How does an antibody grip a patch of helix where charged side chains crowd around a few greasy ones? Covering the hydrophobic surface is favorable, but any charge buried along with it gives up water and needs a new partner. That is the problem posed by this site on a pentapeptide repeat-containing protein from a Candidatus Handelsmanbacteria bacterium.

Target: MANDGHLKILHDETDVWNRWREENAHVMPDLNSADVGGANFRNADLNGANLRLAELGGADFSYATWTDGSKCAQGAIGGCNGG

Starting antibody Fv: VH: EVQLLQSGAELVRPGALVKLSCKASGFSITEYKMHWVKQRPEQGLEWFGWIVARYDVTIYDPKFQGKASITADTSSNTAYLQLSSLTSEDTAVYYCAGGKLGEAAFAYWGQGTSVTVSS VL: DVLMTQTPLSLPVSLGDQASISCRSSQSLLDSKGNTKLEWYLQKPGQSPKLLIYKVSNRASGVPDRFSGSGSGTDFTLKISRVEAEDLGVYYCFQAAEEPYTFGGGTKLEIK

Predicted structure:
């Protein structure tokens, strides 16, 4: 189950999420089984986040840092390789 | 009625430390980015940084890192700006301003606090 | 840092004139959510700044429709269709797309 607090920060503003990630680098974001379909996560730092079983359909990950640390391309929809 | 009420004017010596307050009424600062903005006499506006009190995260303009410290107290619904090692360059009016997450940055402004650094 | 360049620095007008203020950014102001984070503020003499326009063209609550914002890419314009005495003051453009957030240098709207 996703951590509700982590999910709320991620949905607010990307700069708030990214700053929280910088200040809490020891925390692994837990978005397991989260329903984030259609959401906008452009530029989001998701490095090390748990996205297992998450619903990603339609979500925009353009220029995000993916869970393995790789950079998503422009047009990454529903995952990092949608580019 | 939404209001940001700032603390009164400060006259201080070089090297001093000052802490300015910005009390919000009519909304909770936990729903807002709270910003501080500097205006030197007859000059433009400079953004210092913001705090999101709900998550206790801050961002500063690098030019003011170490000069400024932005904090908030959600129980008193008040944001603070602390300025250290004051010089004549810090003589200015300091505004607090707030905007709801995802909306305009400065929907509400305080009245400003004048800080004068005099030797 | 994103540089915000306003022109003109001073704009003398007669009441009833149209006024036009230009703001240029050194890079795109498109944020991660697809919004162009360009805002306009008016600071009347002796007052705090006040929000006029956000997201390029949306008027804030209570702002008269004689104010309009437009632009795309890095070029933005604030227009006042019929200047009134209450419109006098200094106009600032502002970007909230990338920290540090930055203001333009200001445009003083004043009577000829």
């Amino acid at each position: 189950m996703a951590n509700d607090g982590h999910l709320k920060i991620l949905h607010d503003e990307t700069d708030v999420w990214n700053r929280w990630r910088e200040e809490n680098a020891h925390v692994m974001p837990d978005l397991n089984s989260a329903d984030v379909g259609g959401a906008n996560f452009r530029n989001a730092d998701l490095n090390g986040a748990n996205l297992r079983l998450a619903e990603l359909g339609g979500a925009d990950f353009s220029y995000a840092t993916w869970t393995d640390g790789s950079k998503c391309a422009q047009g990454a929809i529903g995952g990092c390789n949608g580019g | 009625e939404v209001q940001l009420l700032q603390s009164g004017a400060e006259l201080v010596r070089p090297g001093a430390l000052v802490k300015l307050s910005c009390k919000a009424s009519g909304f909770s600062i936990t729903e807002y980015k709270m910003h501080w903005v500097k205006q030197r006499p007859e000059q433009g506006l400079e953004w210092f940084g913001w705090i999101v009190a709900r998550y206790d995260v801050t961002i500063y303009d690098p030019k003011f890192q170490g000069k400024a410290s932005i904090t908030a107290d959600t129980s008193s619904n008040t944001a603070y700006l602390q300025l250290s090692s004051l010089t004549s360059e810090d003589t200015a009016v300091y505004y607090c301003a707030g905007g709801k997450l995802g909306e305009a940055a400065f929907a509400y402004w305080g009245q400003g606090t004048s800080v004068t650094v005099s030797s | 840092d994103v540089l915000m360049t306003q022109t003109p620095l001073s704009l003398p007008v007669s009441l009833g004139d149209q006024a036009s203020i230009s703001c240029r950014s050194s890079q795109s102001l498109l944020d991660s959510k697809g919004n162009t984070k360009l805002e306009w503020y008016l600071q009347k003499p002796g007052q705090s700044p006040k929000l006029l326009i956000y997201k390029v063209s949306n008027r804030a609550s209570g702002v008269p429709d004689r104010f309009s914002g437009s632009g795309s890419g890095t070029d933005f314009t604030l227009k006042i269709s019929r200047v009134e005495a209450e419109d006098l003051g200094v106009y600032y453009c502002f970007q909230a797309a990338e920290e540090p957030y930055t203001f333009g240098g200001g445009t003083k709207l004043e009577i000829k």

HC and LC mark the antibody's heavy and light chains, each numbered sequentially, and residues without a chain label belong to the target. All structures and binding outcomes here are computational estimates, and none has been measured. Each step is compared with the reference, the best design so far.

At the start, HC CDR-H2 lies along a helical surface that includes Ile9, Val16 and Arg19. HC Lys33 forms salt bridges with Glu13 and Asp15, while CDR-L1 reaches the loop around Asn40.

What do HC W50F, HC G102K and LC E99K do together? HC Trp50 rests against Val16 and Arg19, HC Gly102 makes a backbone hydrogen bond to Glu13, and LC Glu99 sits near the like-charged Asp15.

Prediction: The modelled interaction gets weaker, and no reliable pose emerges. Two added lysines look well suited to these acids, but a smaller ring at HC 50 may cover less surface. The effects cannot be separated.

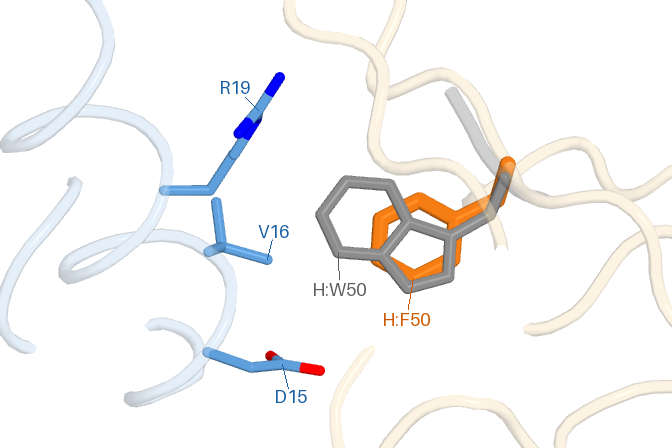
HC W50F overlaid on the reference pose by Asp15, Val16 and Arg19, with the old side chain gray, the new one orange and target residues blue. These views use one predicted model apiece and draw its polar contacts as dashes; the discussion ignores those that don't recur across predictions.

How about HC I59V, LC G34S and LC Y101D? HC Ile59 touches Arg19, LC Gly34 has no lasting contact, and LC Tyr101 hydrogen-bonds to Asp15.

Prediction: The design ranks about the same. Valine still reaches Arg19, while neither new LC residue engages the target. A salt bridge between HC Arg54 and Asp12 appears, perhaps offsetting the lost hydrogen bonds to Asp15 and Asn40.

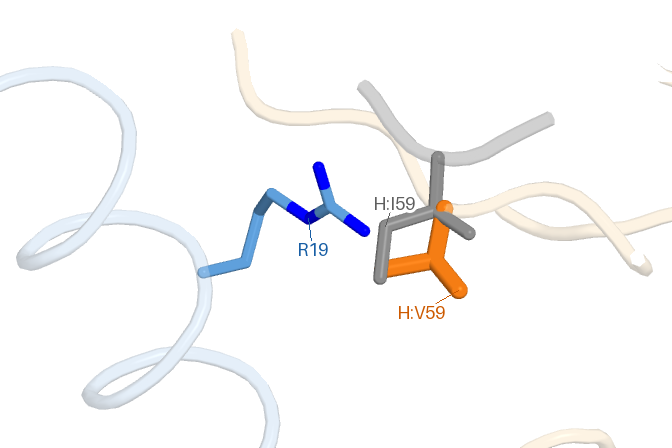
HC I59V beside Arg19.

What follows from HC Y55W, HC L101A and LC Y101S? HC Tyr55 lies against Ile9, Asp12 and Val16 and hydrogen-bonds to Asp12. HC Leu101 touches Asp12 and Glu13, and LC Tyr101 bonds to Asp15.

Prediction: This combination underperforms in silico, with its placement uncertain. Tryptophan may crowd the helix, or the two shortened side chains may leave gaps.

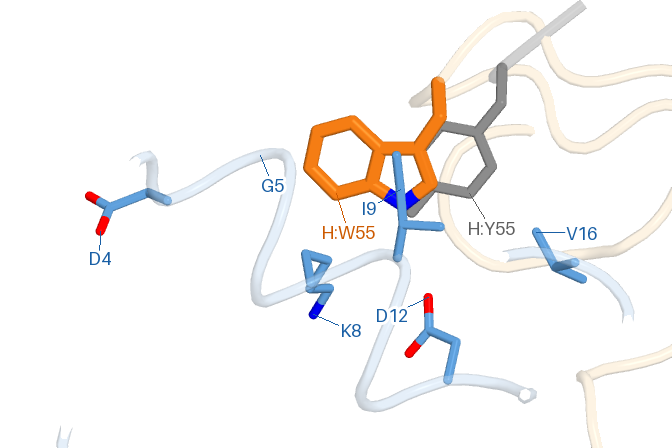
HC Y55W near Lys8, Ile9, Asp12 and Val16.

What does LC A97R do alone? This CDR-L3 alanine has no steady contact with the target.

Prediction: It is predicted to impair binding. No dependable pose is found, so contacts cannot explain the result.

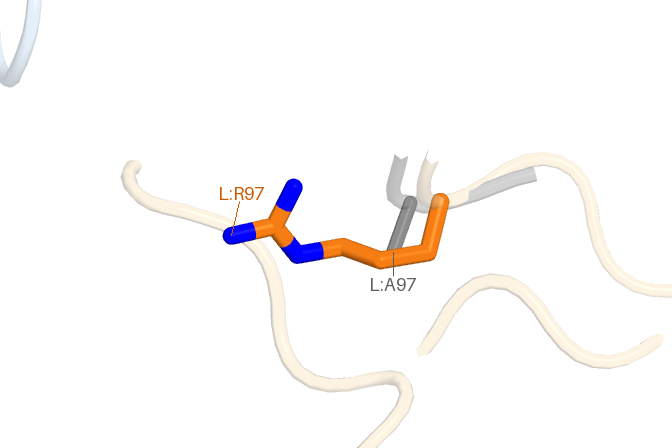
LC A97R, with no target residue close enough to draw.

How do HC R54Q, HC T58I and LC K33N fare? HC Arg54 touches Lys8 despite their shared charge. HC Thr58 makes a backbone hydrogen bond to Arg19, and LC Lys33 rests on Asn40 and bonds to its backbone.

Prediction: The result is a poorer predicted binder with no settled pose. Any relief from repulsion at Lys8 seems to be outweighed, possibly because asparagine lacks lysine's reach.

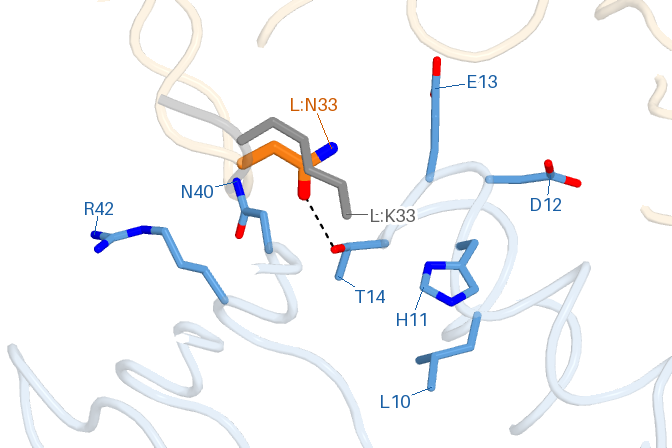
LC K33N in the region of Glu13, Thr14 and Asn40.

What about three aromatics, HC T58W, HC G102Y and LC K33Y? The original residues hydrogen-bond to Arg19, Glu13 and Asn40, respectively.

Prediction: The variant ranks worse and cannot be placed with confidence. So much added bulk could disturb the loops, though no single ring can be blamed.

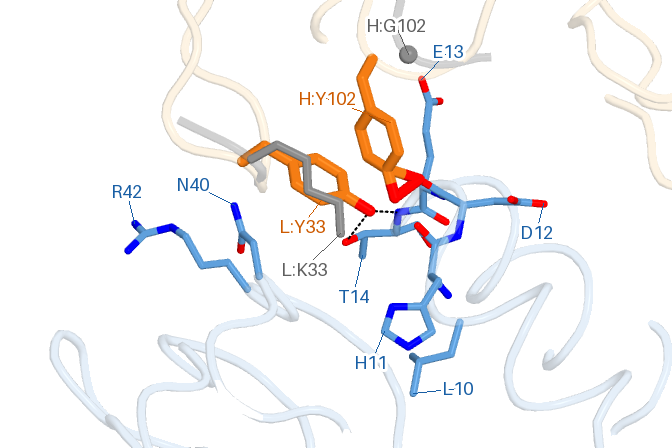
LC K33Y and HC G102Y near Asp12, Glu13, Thr14 and Asn40.

Does HC S28N matter? This serine sits in CDR-H1 and makes no consistent target contact.

Prediction: Computed binding is essentially unchanged. Asparagine also stays clear of the target, as might be expected of a small polar swap outside the interface.

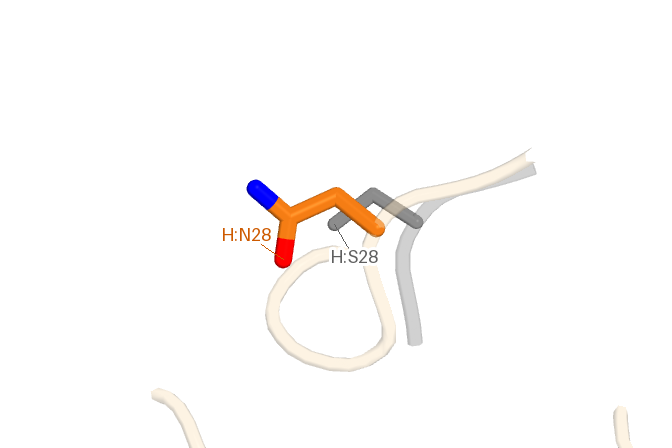
HC S28N, with no target residue within drawing range.

What happens with HC W50N, HC G102N and LC K33L? The tryptophan covers Val16 and Arg19, the glycine bonds to Glu13, and the lysine bonds to Asn40.

Prediction: Modelled binding weakens, leaving the pose in doubt. Asparagine offers little of tryptophan's broad surface and leucine's side chain cannot donate a hydrogen bond, so either could contribute.

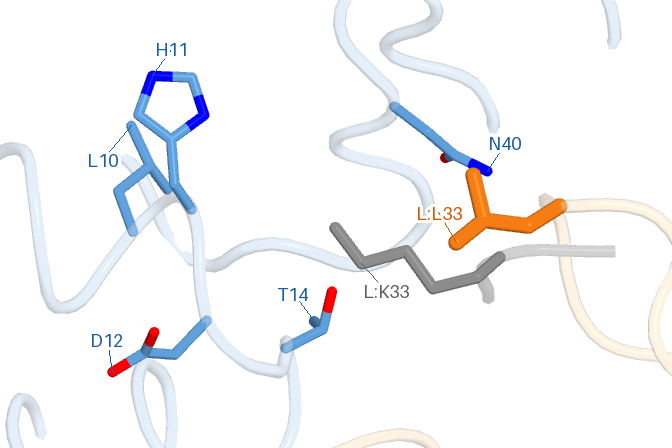
LC K33L overlaid on the reference pose near Thr14 and Asn40.

How does CDR-H2 respond to HC Y55I, HC D56S and HC V57D? HC Tyr55 contacts Ile9, Asp12 and Val16, HC Asp56 grazes Glu23, and HC Val57 nestles against Arg19, Trp20 and Glu23.

Prediction: The trio underperforms in silico and yields no convincing pose. One suspect is the aspartate at HC 57, which would bring negative charge next to Glu23 and the Trp20 ring.

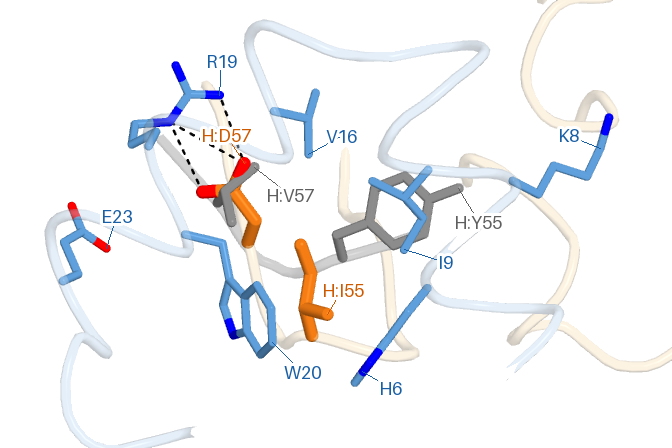
HC Y55I and HC V57D by Ile9, Val16, Arg19, Trp20 and Glu23.

And HC Y55F by itself? It removes only the hydroxyl with which tyrosine bonds to Asp12.

Prediction: The design ranks worse, with no trustworthy placement. Phenylalanine may keep a bulky ring beside Asp12 while giving that carboxylate nothing to bond with.

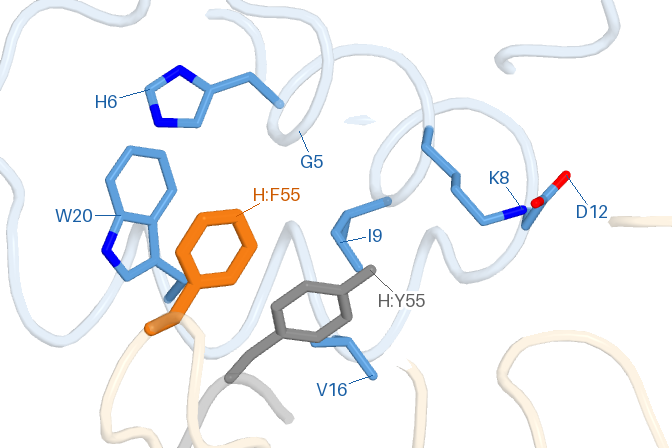
HC Y55F near Ile9, Asp12, Val16 and Trp20.

What comes of HC T58V, HC F106M and LC K33N? HC Thr58 and LC Lys33 bond to Arg19 and Asn40, while HC Phe106 makes no regular target contact.

Prediction: These mutations are predicted to impair binding, and the pose is unresolved. HC 58 and LC 33 have now changed together in three losing variants, so their roles remain entangled.

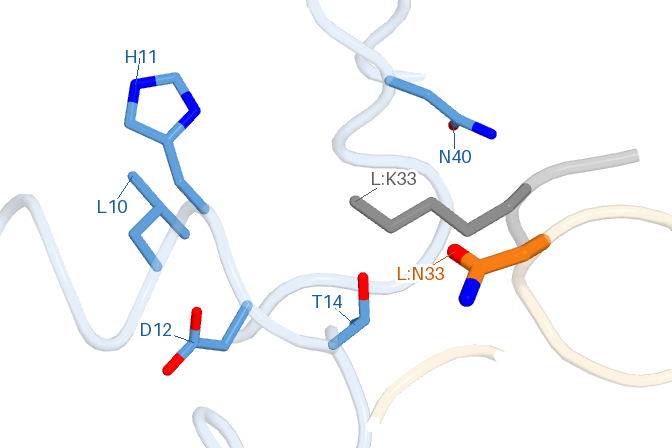
LC K33N near Asp12, Thr14 and Asn40.

What is the effect of HC L101F, HC G102R and LC S32Q? In CDR-H3, the leucine touches Asp12 and Glu13 and the glycine bonds to Glu13. LC Ser32 lies against Arg42 and Asn43.

Prediction: The modelled interaction gets stronger, and this becomes the reference. HC Phe101 meets Asp12 and Val16. HC Arg102 lies along Asp12 and Glu13 and bonds to the backbones of Asp12 and Asn40. LC Gln32 makes a backbone hydrogen bond to Arg42 and touches Asn43 and Tyr63. Elsewhere, LC Lys37 pairs with Glu13 and LC Lys33 leaves Asn40. The larger side chains plausibly fill space and satisfy more polar groups, but the credit is shared.

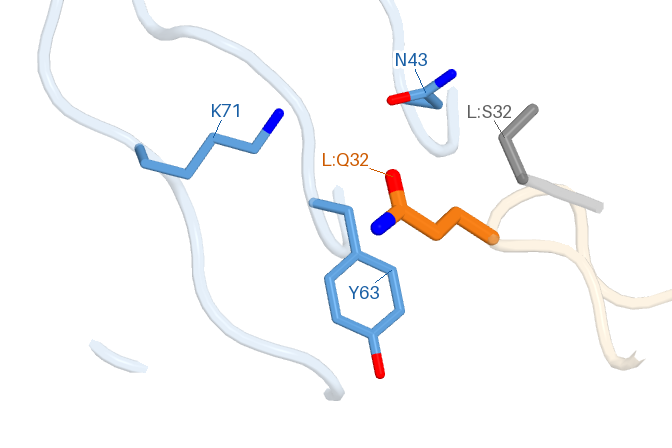
LC S32Q near Asn43, Tyr63 and Lys71, with the old binder overlaid on the new pose.

What does HC R102K change? The arginine runs beside Asp12 and Glu13, bonding to the target backbone at Asp12 and Asn40.

Prediction: The two designs rank about level, so arginine stays. Lysine bonds to the His11 backbone and still engages Glu13, suggesting that either long, positive hydrogen-bond donor can serve here.

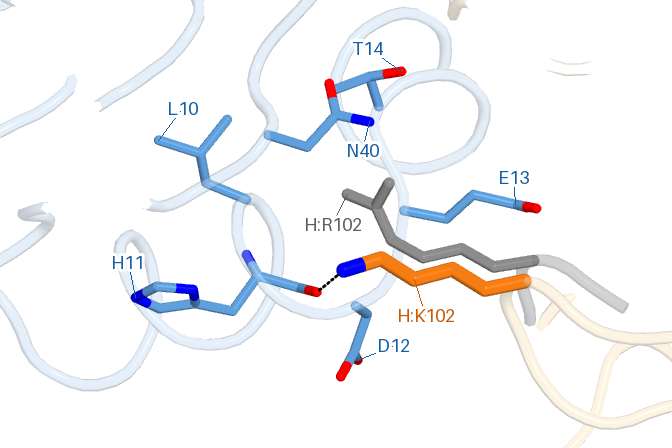
HC R102K among His11, Asp12, Glu13 and Asn40.

How does HC Y55I behave alone on this reference? The tyrosine still contacts Ile9, Asp12 and Val16, with its hydrogen bond to Asp12.

Prediction: It outperforms in silico and is carried forward. Isoleucine settles against Ile9 and Trp20, while HC Arg54 forms a salt bridge with Asp12 and HC Glu31 forms one with Lys8. Unlike phenylalanine, the compact side chain may suit the hydrophobic patch while leaving Asp12 room for another partner. Its earlier loss came with two other mutations and a different background.

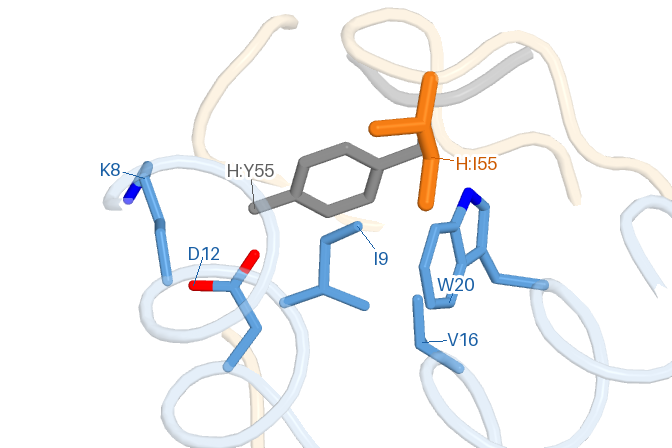
HC Y55I among Lys8, Ile9, Asp12, Val16 and Trp20.

Where do HC R102T, LC Q32W and LC Y101H lead? HC Arg102 now bonds to the backbones of Leu10, His11, Asp12 and Asn40. LC Gln32 engages Arg42 and Tyr63, and LC Tyr101 only brushes Asp15.

Prediction: This is a far poorer predicted binder, lacking a credible pose. Threonine is probably too short to maintain arginine's network, and tryptophan may crowd the target loop.

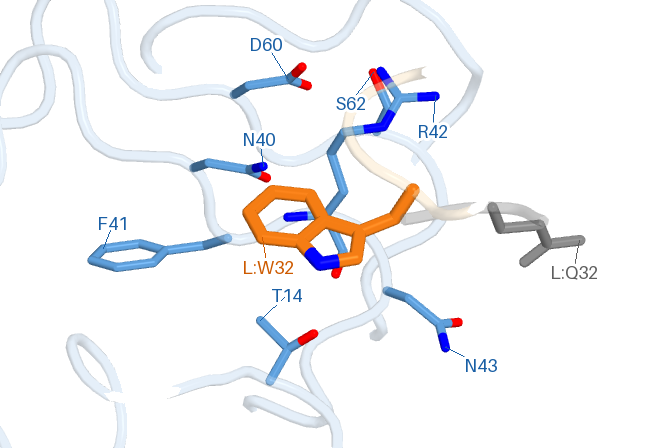
LC Q32W overlaid on the reference pose near Asn40, Arg42 and Asn43.

What about HC R54F, HC F101P and HC R102W? HC Arg54 touches Lys8 and pairs with Asp12, HC Phe101 covers Asp12, Glu13 and Val16, and HC Arg102 holds the nearby backbone.

Prediction: The design ranks far worse, and its position is unclear. Two positive charges vanish from an acidic patch, and proline may reshape CDR-H3.

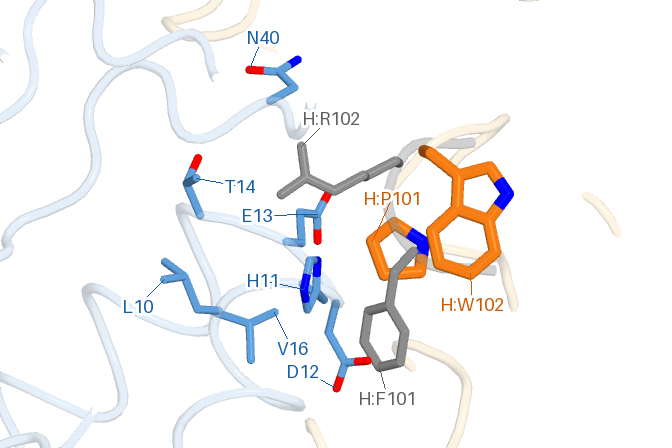
HC R102W and HC F101P overlaid on the reference pose near Asp12, Glu13 and Val16.

How do HC K100R, LC K33Y and LC A97R combine? LC Lys33 now forms a salt bridge with Asp15, while the other two residues have no steady target contact.

Prediction: The set is predicted to improve binding and becomes the reference. LC Tyr33 lies against Glu13 and Asn40 and bonds to the Thr14 backbone. LC Arg97 just skims Asp15, and HC Arg100 stays out of contact. LC Gln32 gains bonds to Thr14 and Asn40, while HC Arg102 trades some contacts for a backbone bond to Glu13. Tyrosine's ring and hydroxyl offer a plausible explanation, though its effect is not isolated. Both LC mutations appeared in earlier losing designs, so context seems to matter.

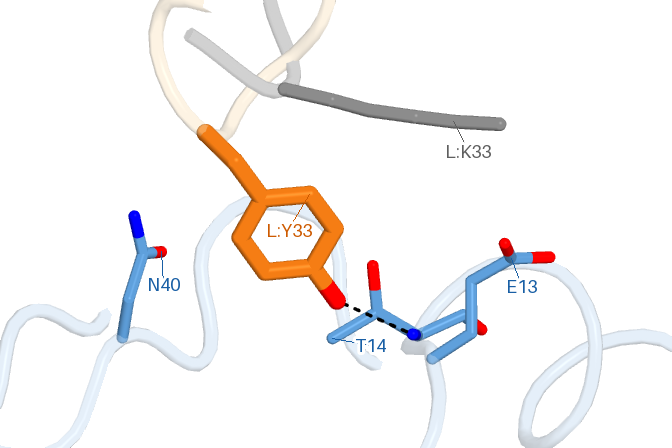
LC K33Y by Glu13, Thr14 and Asn40, with the old binder overlaid on the new pose.

What if HC F101L restores the original leucine? The phenylalanine spans Asp12, Glu13 and Val16.

Prediction: The modelled interaction gets much weaker, so phenylalanine stays. Leucine touches the same three residues, but LC Tyr33 loses Glu13 and LC Glu99 sits close to Asp15 again. The ring may brace the wider interface, although these shifts hardly explain so large a drop.

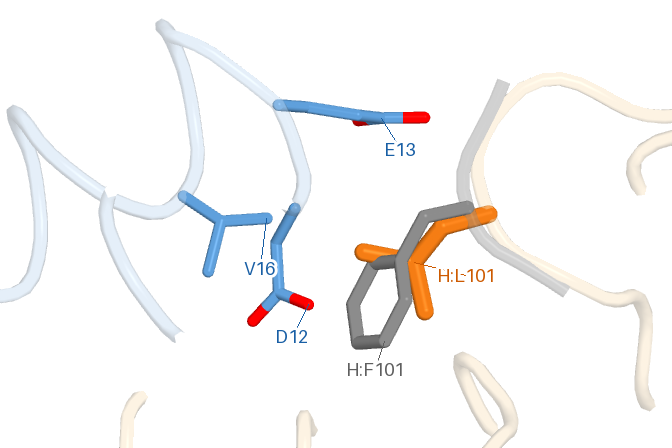
HC F101L against Asp12, Glu13 and Val16.

The best design carries HC Y55I, K100R, L101F and G102R with LC S32Q, K33Y and A97R. It ranks far better than the start, and its predicted interface is moderately confident.

Final design: VH: EVQLLQSGAELVRPGALVKLSCKASGFSITEYKMHWVKQRPEQGLEWFGWIVARIDVTIYDPKFQGKASITADTSSNTAYLQLSSLTSEDTAVYYCAGGRFREAAFAYWGQGTSVTVSS VL: DVLMTQTPLSLPVSLGDQASISCRSSQSLLDQYGNTKLEWYLQKPGQSPKLLIYKVSNRASGVPDRFSGSGSGTDFTLKISRVEAEDLGVYYCFQAREEPYTFGGGTKLEIK

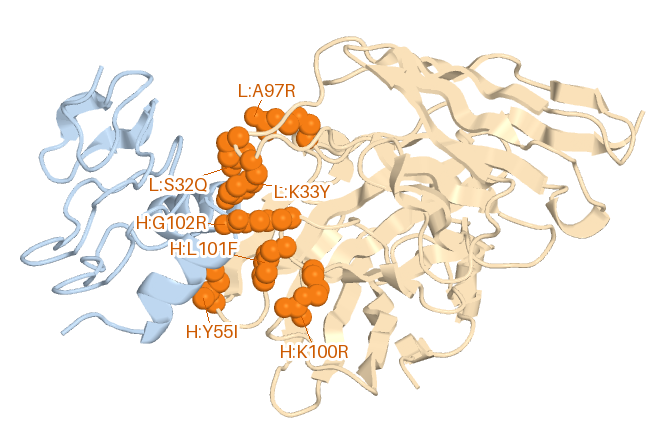
The final complex, with the target pale blue, the binder pale orange and side chains that differ from the start as orange spheres.

For this target, the predictions favor hydrophobic cover with polar partners close by. The clearest preferences are isoleucine at HC 55, against Ile9 and Trp20, and phenylalanine at HC 101, across Asp12, Glu13 and Val16. HC Trp50, Val52, Val57 and Ile59 cover the rest of the helix, though none was tested alone.

Around that core, the models favor arginine or lysine at HC 102 to reach the target backbone, and they pair HC Lys33 with Glu13, HC Arg54 with Asp12 and HC Glu31 with Lys8. LC Gln32 and Tyr33 add hydrogen bonds and surface contact around Thr14 and Asn40.

The predictions argue against phenylalanine at HC 55 and leucine at HC 101. With less certainty, since the mutations came in groups, they also discourage shrinking HC Trp50, placing an acid at HC 57, or removing the positive charges that face Asp12 and Glu13.